Interviewer: The binder covers a helix and the neighbouring strand on an HMA domain-containing protein from flowering plants. The target sequence is MKQKVVIRITLNNGKKNARSKAMQIAVGLQGVESVALQGEDNNQIVVVGDSIDSVNLTSLLRKKVGSAGLTSVSPVSTEGEKQKQETKPSESGIQ

The starting nanobody is EVQLQASGGGFVQPGGSLRLSCAASGSTFSDYKMGWFRQAPGKEREFVSAIFRSGTGRSYYADSVKGRFTISRDNSKNTVYLQMNSLRAEDTATYYCAPVTPGLDDDYDGYWGQGTQVTVSS

Here is the predicted structure of the unmutated complex.
Amino acid sequence: MKQKVVIRITLNNGKKNARSKAMQIAVGLQGVESVALQGEDNNQIVVVGDSIDSVNLTSLLRKKVGSAGLTSVSPVSTEGEKQKQETKPSESGIQ
Amino acid sequence: EVQLQASGGGFVQPGGSLRLSCAASGSTFSDYKMGWFRQAPGKEREFVSAIFRSGTGRSYYADSVKGRFTISRDNSKNTVYLQMNSLRAEDTATYYCAPVTPGLDDDYDGYWGQGTQVTVSS
Repeated sequence: MKQKVVIRITLNNGKKNARSKAMQIAVGLQGVESVALQGEDNNQIVVVGDSIDSVNLTSLLRKKVGSAGLTSVSPVSTEGEKQKQETKPSESGIQ
Repeated sequence: EVQLQASGGGFVQPGGSLRLSCAASGSTFSDYKMGWFRQAPGKEREFVSAIFRSGTGRSYYADSVKGRFTISRDNSKNTVYLQMNSLRAEDTATYYCAPVTPGLDDDYDGYWGQGTQVTVSS
């Protein structure tokens, strides 16, 4: 199953090459097909791949790089049909 | 045990170009992602670029080198290359090649071998 994983990196002092180390970790993870940096100052890592272990990736980033937070994991379709947020099943919020 | 030899480093002026080579000894690396890393004196080793195993694998680059460096591989020669263009003083470092795995510890110096020195100075 192809997935898109977005992880936000928070650096306390950017001189530790944290983005570069984060890229190294993401590229090396099994199943990864692409890695890109996004966001202002390139502080988000976007990983696309097959059967990505997003928990392990976030854990490695926290261990090796510093602050890292998993922002989203979503399935990837060819048409980018929408930025689907799993947080809005509108029914659950009404009661 | 890793048997990798990086070569092709040297002295070059800013704006210049240099091509690094990394030949695998004693084994075939066609089945692995291969990468270039660099370390300047007094700094942590940093990721530079990586290329997927054989075929039409994707290439990845650190932000600081994107658009200037190009990684490639020749699986018939078990060799990975790094073409470095538009070199800057900040690119001065010892460059290493190694398999790219998420399990790398911070710094295991025996793992990296000797590397090849690149010096960019006016």

How do they meet?

Designer: Numbering each chain sequentially, binder Phe37 and Phe47 lie against the helix, while Phe52, Arg58 and Tyr60 meet the strand. Binder Lys33 and CDR3 reach the helix's end and the loop beyond. All structures and binding effects here are computed, and none has been tested experimentally.

Interviewer: The first step puts leucine in place of Pro102, proline in place of Leu104 and glutamate in place of Asp105, all in CDR3. Would that compromise the binder's hold?

Designer: Yes, the predicted hold is weaker. In the parent, our best design so far, Pro102 rests on target Gly28 and Leu29, Leu104 grazes target Gln24, and Asp105 pairs with target Lys64. The variant has no reliable pose, and no single mutation can be blamed.

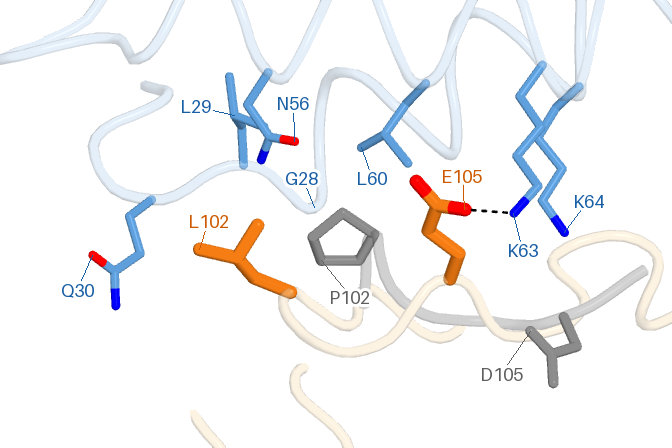
Leucine in place of Pro102 and glutamate in place of Asp105 near target Gly28, Leu29 and Lys64, with old side chains gray, new ones orange and target residues blue. Only one of the repeated predictions is pictured each time, with dashes for its possible hydrogen bonds; only those that persist from model to model count as bonds in the text.

Interviewer: Is complex formation favoured or disfavoured by glycine in place of Arg58, in CDR2?

Designer: Strongly favoured in the prediction, so this becomes the parent. Arginine hydrogen-bonds to the backbone of target Glu33 and touches Ser34, whereas glycine only brushes the target's terminal Gln95. Some other contacts go too, but binder Phe47 gains target Val27, and binder Thr101 bonds to target Gln24. Removing a long side chain may let the binder settle better on the helix.

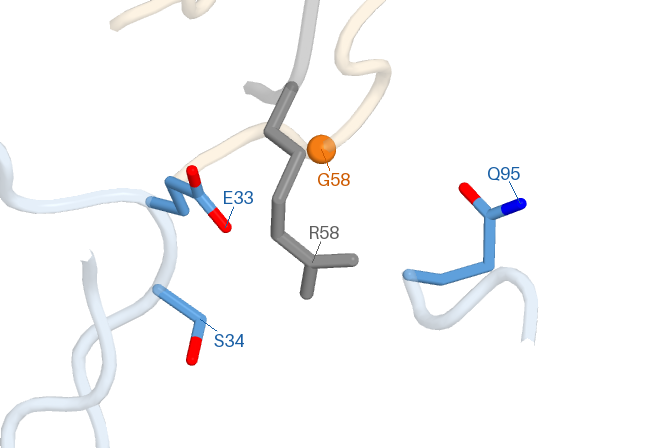
Glycine in place of Arg58, with target Glu33, Ser34 and Gln95.

Interviewer: Does glycine in place of Phe52, also in CDR2, weaken the interaction?

Designer: Yes, the predicted weakening is severe. The ring covers target Val27, Val32, Glu33 and Ser34, and without it no dependable pose emerges. It probably anchors the binder between helix and strand.

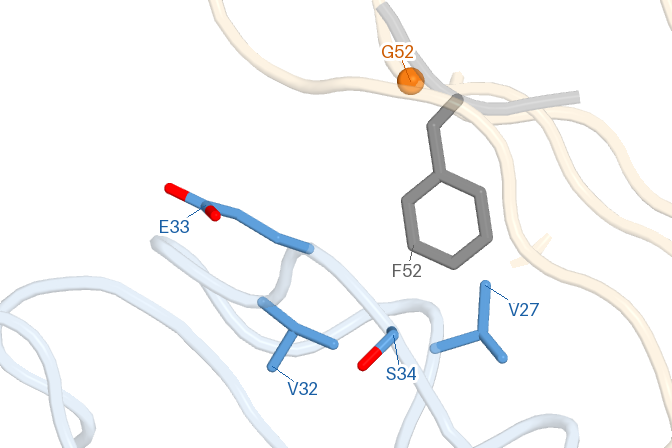
Glycine in place of Phe52, with target Val27, Val32, Glu33 and Ser34.

Interviewer: Would leucine in place of Asp106, in CDR3, count as affinity maturation?

Designer: Yes, predicted affinity rises, and we keep it. The aspartate has no lasting contact in this parent, while leucine lies against target Ser20 and Lys21, plausibly suiting the lysine's hydrocarbon stem. Binder Asp107 now forms a salt bridge with that lysine, and binder Glu44 and Pro102 gain hydrogen bonds to target Asn17 and Gln24 respectively.

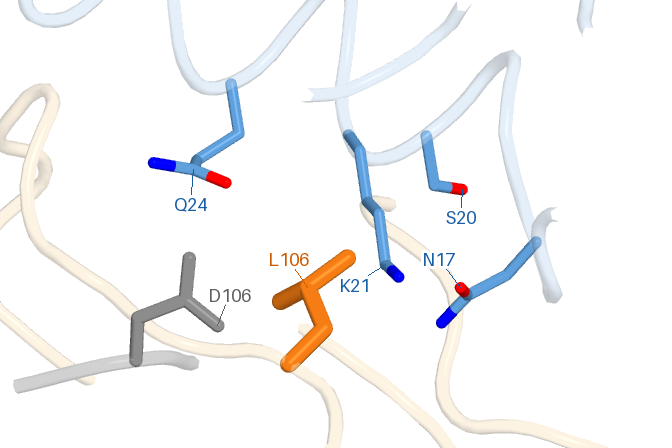
Leucine in place of Asp106 beside target Ser20 and Lys21, with the old binder laid onto the new pose.

Interviewer: Will valine in place of Ala50, in CDR2, let the binder engage more strongly?

Designer: No, far less strongly in the model. Alanine scarcely reaches target Val27. Valine packs against it, but binder Lys33 and Phe47 lose their own packing there, which suggests that the extra bulk displaces useful neighbours.

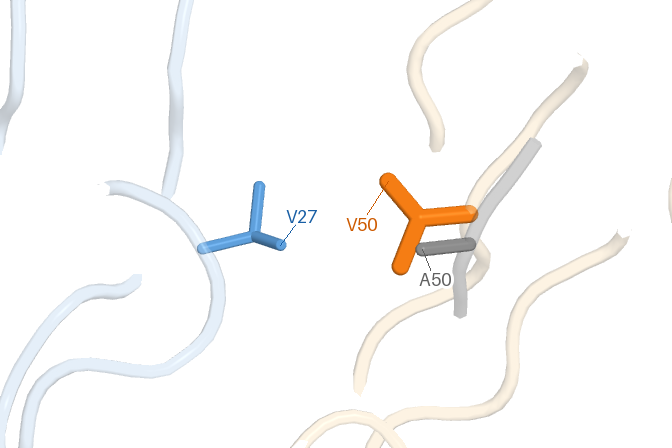
Valine in place of Ala50, with target Val27.

Interviewer: Would alanine in place of Pro102 compromise the hold?

Designer: Unlikely; the predicted hold is about the same, so the parent stays. Proline's backbone bonds to target Gln24, and the residue rests on Gly28 and Leu29. Alanine touches target Ile25 and Leu29 and makes a backbone bond with Gly28, helped by the amide hydrogen that proline lacks. The exchange seems even.

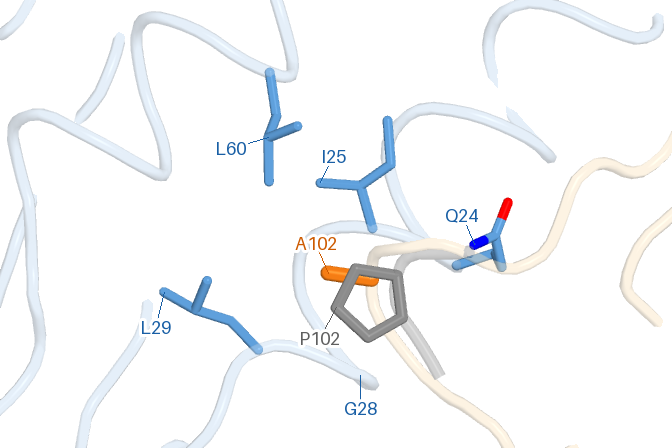
Alanine in place of Pro102, with target Gln24, Ile25, Gly28 and Leu29.

Interviewer: How does complex formation respond to alanine in place of Thr101, glycine in place of Leu104 and threonine in place of Asp107?

Designer: It is predicted to be heavily disfavoured. In the parent, Thr101 and Leu104 bond through their backbones to target Gln24, Leu104 also packs on it, and Asp107 pairs with target Lys21. The variant finds no convincing pose. Lost packing, lost charge and a floppier CDR3 could each contribute.

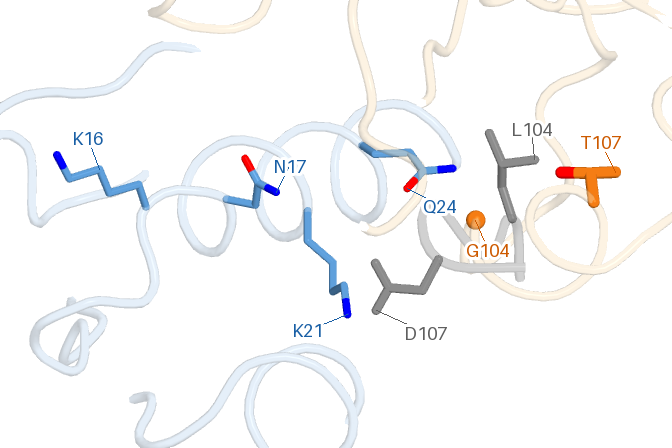
Glycine in place of Leu104 and threonine in place of Asp107, with target Asn17, Lys21 and Gln24.

Interviewer: Does serine in place of Gly57, in CDR2, weaken the interaction?

Designer: No, the computed interaction is essentially unaffected. Glycine only skims target Glu33, and serine makes no steady contact, although binder Thr56 now touches that glutamate. The parent stays.

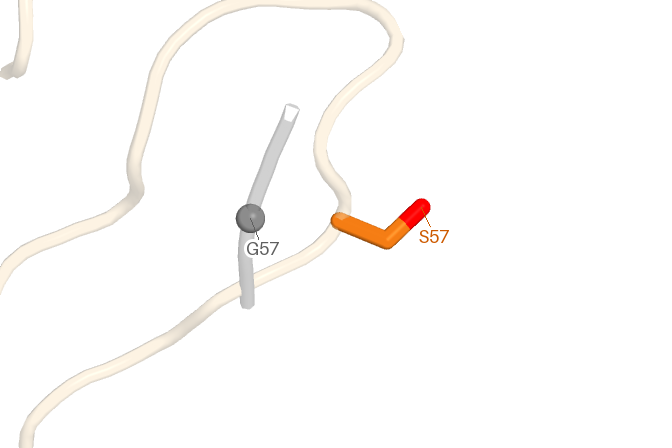
Serine in place of Gly57, with the old binder laid onto the new pose and no target residue close enough to draw.

Interviewer: Would asparagine in place of Gly57 mature affinity?

Designer: No, predicted affinity stays flat, and the parent is unchanged. Asparagine also finds no lasting partner, so this position seems to lie outside the working interface.

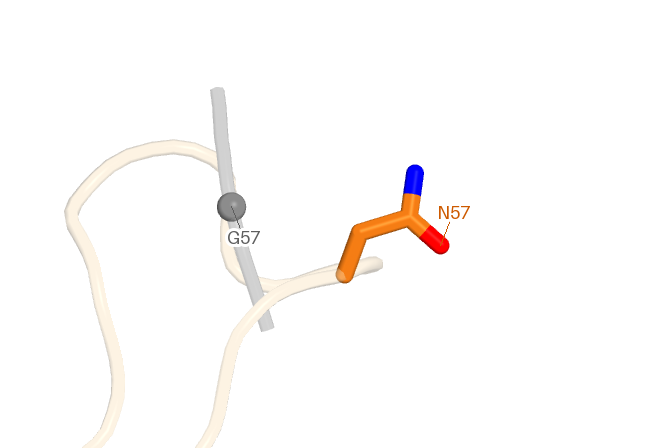
Asparagine in place of Gly57, with the old binder laid onto the new pose and no target residue near enough to show.

Interviewer: Will tryptophan in place of Ala50 give stronger engagement?

Designer: No, predicted engagement is much weaker. Tryptophan reaches target Met23, Gln24 and Val27, far more than alanine does. But binder Phe47 and Pro102 lose their contacts with Gln24, and binder Tyr60 loses Val27. As with valine, the larger residue apparently gains contact at its neighbours' expense.

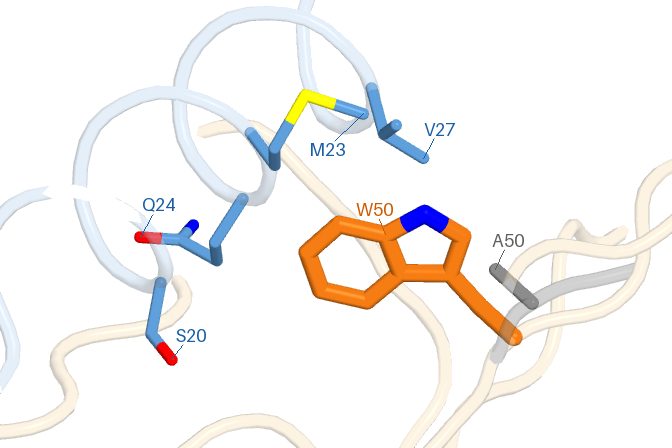
Tryptophan in place of Ala50, with target Met23, Gln24 and Val27.

Interviewer: Would asparagine in place of Gly58, alanine in place of Pro102 and asparagine in place of Tyr108 compromise the hold?

Designer: Unlikely; the modelled hold tightens, and all three carry forward. Asn58 bonds to the backbone of target Glu33, as arginine did, but with a shorter side chain. Ala102 keeps the bond to target Gln24, touches Ile25 and adds the backbone bond with Gly28. Position 108, in CDR3, has no steady contact either way. Since the alanine alone was neutral, the gain probably involves one or both asparagines, or the combination.

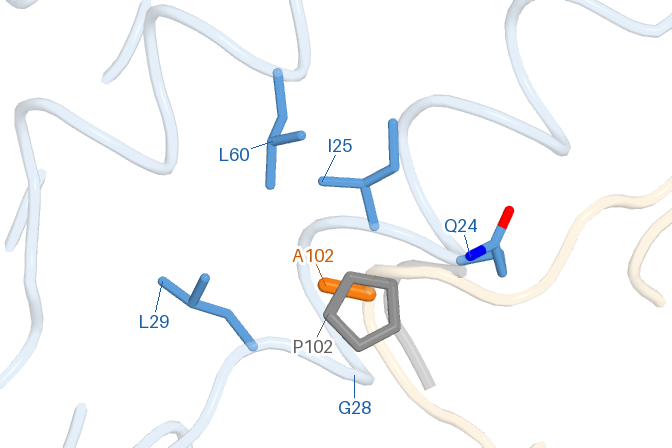
Alanine in place of Pro102, beside target Gln24, Ile25, Gly28 and Leu29.

Interviewer: Is complex formation favoured by tyrosine in place of Asn58, asparagine in place of Gly103 and valine in place of Leu104?

Designer: It is disfavoured in the prediction. Tyrosine trades the bond to target Glu33 for packing on Ser34 and Val35 and a bond to the Val35 backbone. Binder position 103 still only grazes target Gln24, while Val104 packs there without leucine's backbone bond. Binder Asp63 also loses its bond to target Asn42. The mutations' shares can't be separated.

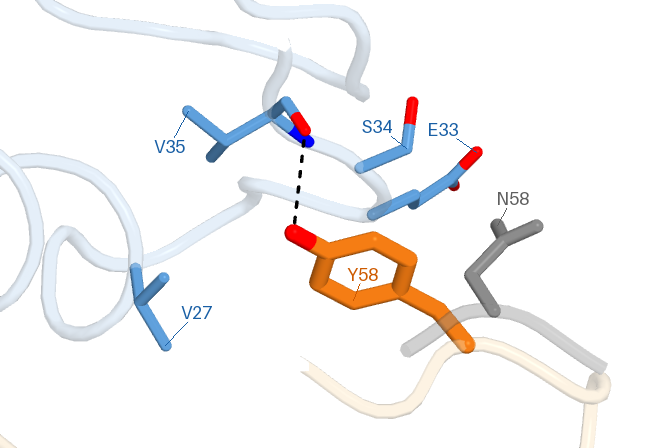
Tyrosine in place of Asn58, with target Glu33, Ser34 and Val35.

Interviewer: Do phenylalanine in place of Val100, glutamate in place of Leu106 and glutamate in place of Asp107 weaken the interaction?

Designer: Yes, greatly, by the prediction. In the parent's CDR3, Val100 touches target Val27, Leu106 lies on target Ser20 and Lys21, and Asp107 engages target Asn17 and Lys21. The variant has no trustworthy pose. Crowding at Val27 or the loss of leucine's nonpolar surface could be responsible.

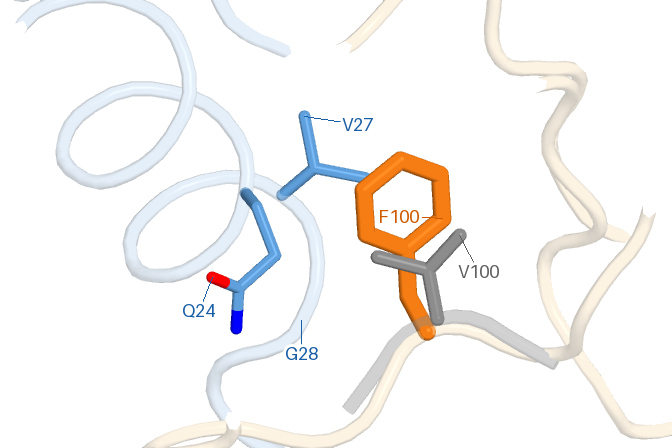
Phenylalanine in place of Val100 near target Gln24, Val27 and Gly28, with the variant laid onto the parent's pose.

Interviewer: Would histidine in place of Lys33, proline in place of Leu104 and threonine in place of Leu106 mature affinity?

Designer: No, they sharply erode predicted affinity. Lys33, in CDR1, bonds to the backbone of target Val27, Leu29 and Val32, a good use of a long, positive side chain at a helix's end. Histidine keeps only the packing on Val27. Pro104 and Thr106 barely reach the target, and binder Thr101 and Ala102 lose their backbone bonds to it. The damage may be shared.

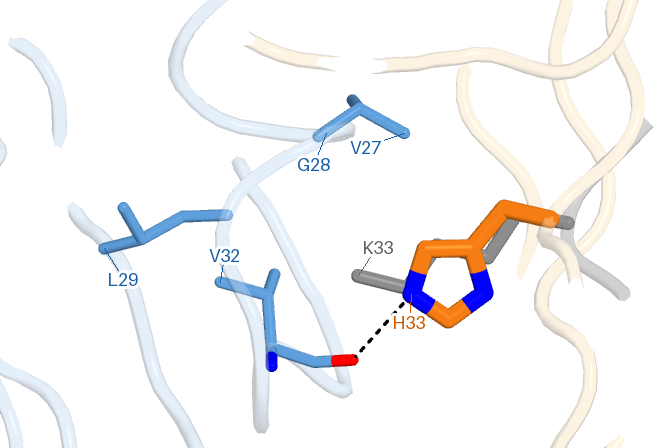
Histidine in place of Lys33, with target Val27, Gly28, Leu29 and Val32.

Interviewer: Will proline in place of Ala50, isoleucine in place of Leu104 and glutamate in place of Asp107 strengthen engagement?

Designer: No, it is expected to be far weaker. Proline presses on target Val27, and isoleucine packs on target Gln24 but loses the backbone bond. Glutamate, despite keeping the charge, holds neither target Asn17 nor Lys21. Binder Glu44 and Arg45 also leave Asn17. New contacts with target Leu37 and Arg19 suggest a shifted pose, though no one mutation can be singled out.

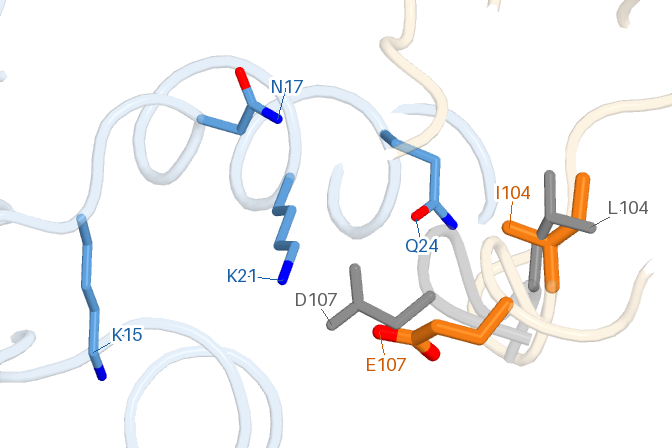
Isoleucine in place of Leu104 and glutamate in place of Asp107, with target Asn17, Lys21 and Gln24.

Interviewer: Would leucine in place of Lys33, aspartate in place of Val100 and phenylalanine in place of Leu104 compromise the hold?

Designer: Yes, badly, according to the model, which gives no reliable pose. Leucine cannot make lysine's side-chain hydrogen bonds, aspartate puts a charge where valine met target Val27, and phenylalanine adds bulk where leucine met target Gln24. Any of these could matter.

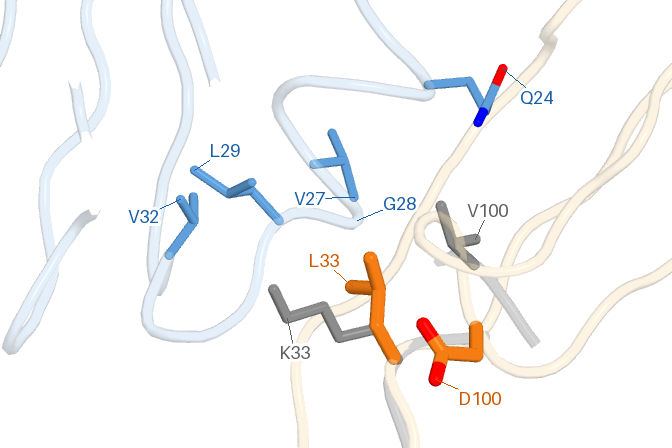
Leucine in place of Lys33 and aspartate in place of Val100 near target Val27, Leu29 and Val32, with the variant laid onto the parent's pose.

Interviewer: Which design is best overall?

Designer: The one with asparagine in place of Arg58, alanine in place of Pro102, leucine in place of Asp106 and asparagine in place of Tyr108. It has a confident modelled interface and is predicted to bind far better than the start. Its sequence is EVQLQASGGGFVQPGGSLRLSCAASGSTFSDYKMGWFRQAPGKEREFVSAIFRSGTGNSYYADSVKGRFTISRDNSKNTVYLQMNSLRAEDTATYYCAPVTAGLDLDNDGYWGQGTQVTVSS

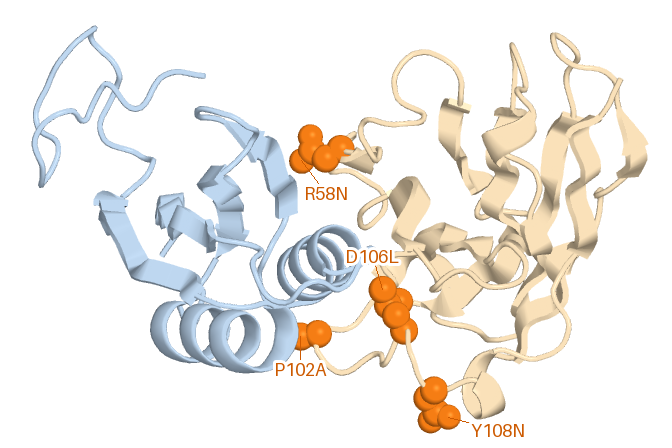
The whole final complex, with the target pale blue, the binder pale orange and side chains that differ from the start as orange spheres.

Interviewer: So what does this target want from a binder?

Designer: The predictions favour nonpolar cover around target Val27, supplied by binder Phe47, Phe52, Tyr60 and Val100, with a small alanine at 50. They favour hydrogen bonds to the target's exposed backbone from Lys33 and a compact Asn58, although glycine at 58 also beats arginine. In CDR3, they favour backbone bonds to target Gln24 from positions 101, 102 and 104, leucine at 106 against target Ser20 and Lys21, and aspartate at 107 beside target Asn17 and Lys21. Position 57 tolerates small polar residues, and 102 takes proline or alanine.

They argue against enlarging position 50 or stripping the ring from 52. Every variant that replaces Lys33, Val100, Leu104 or Asp107 also fares worse, but always with other mutations present, so those warnings are less certain.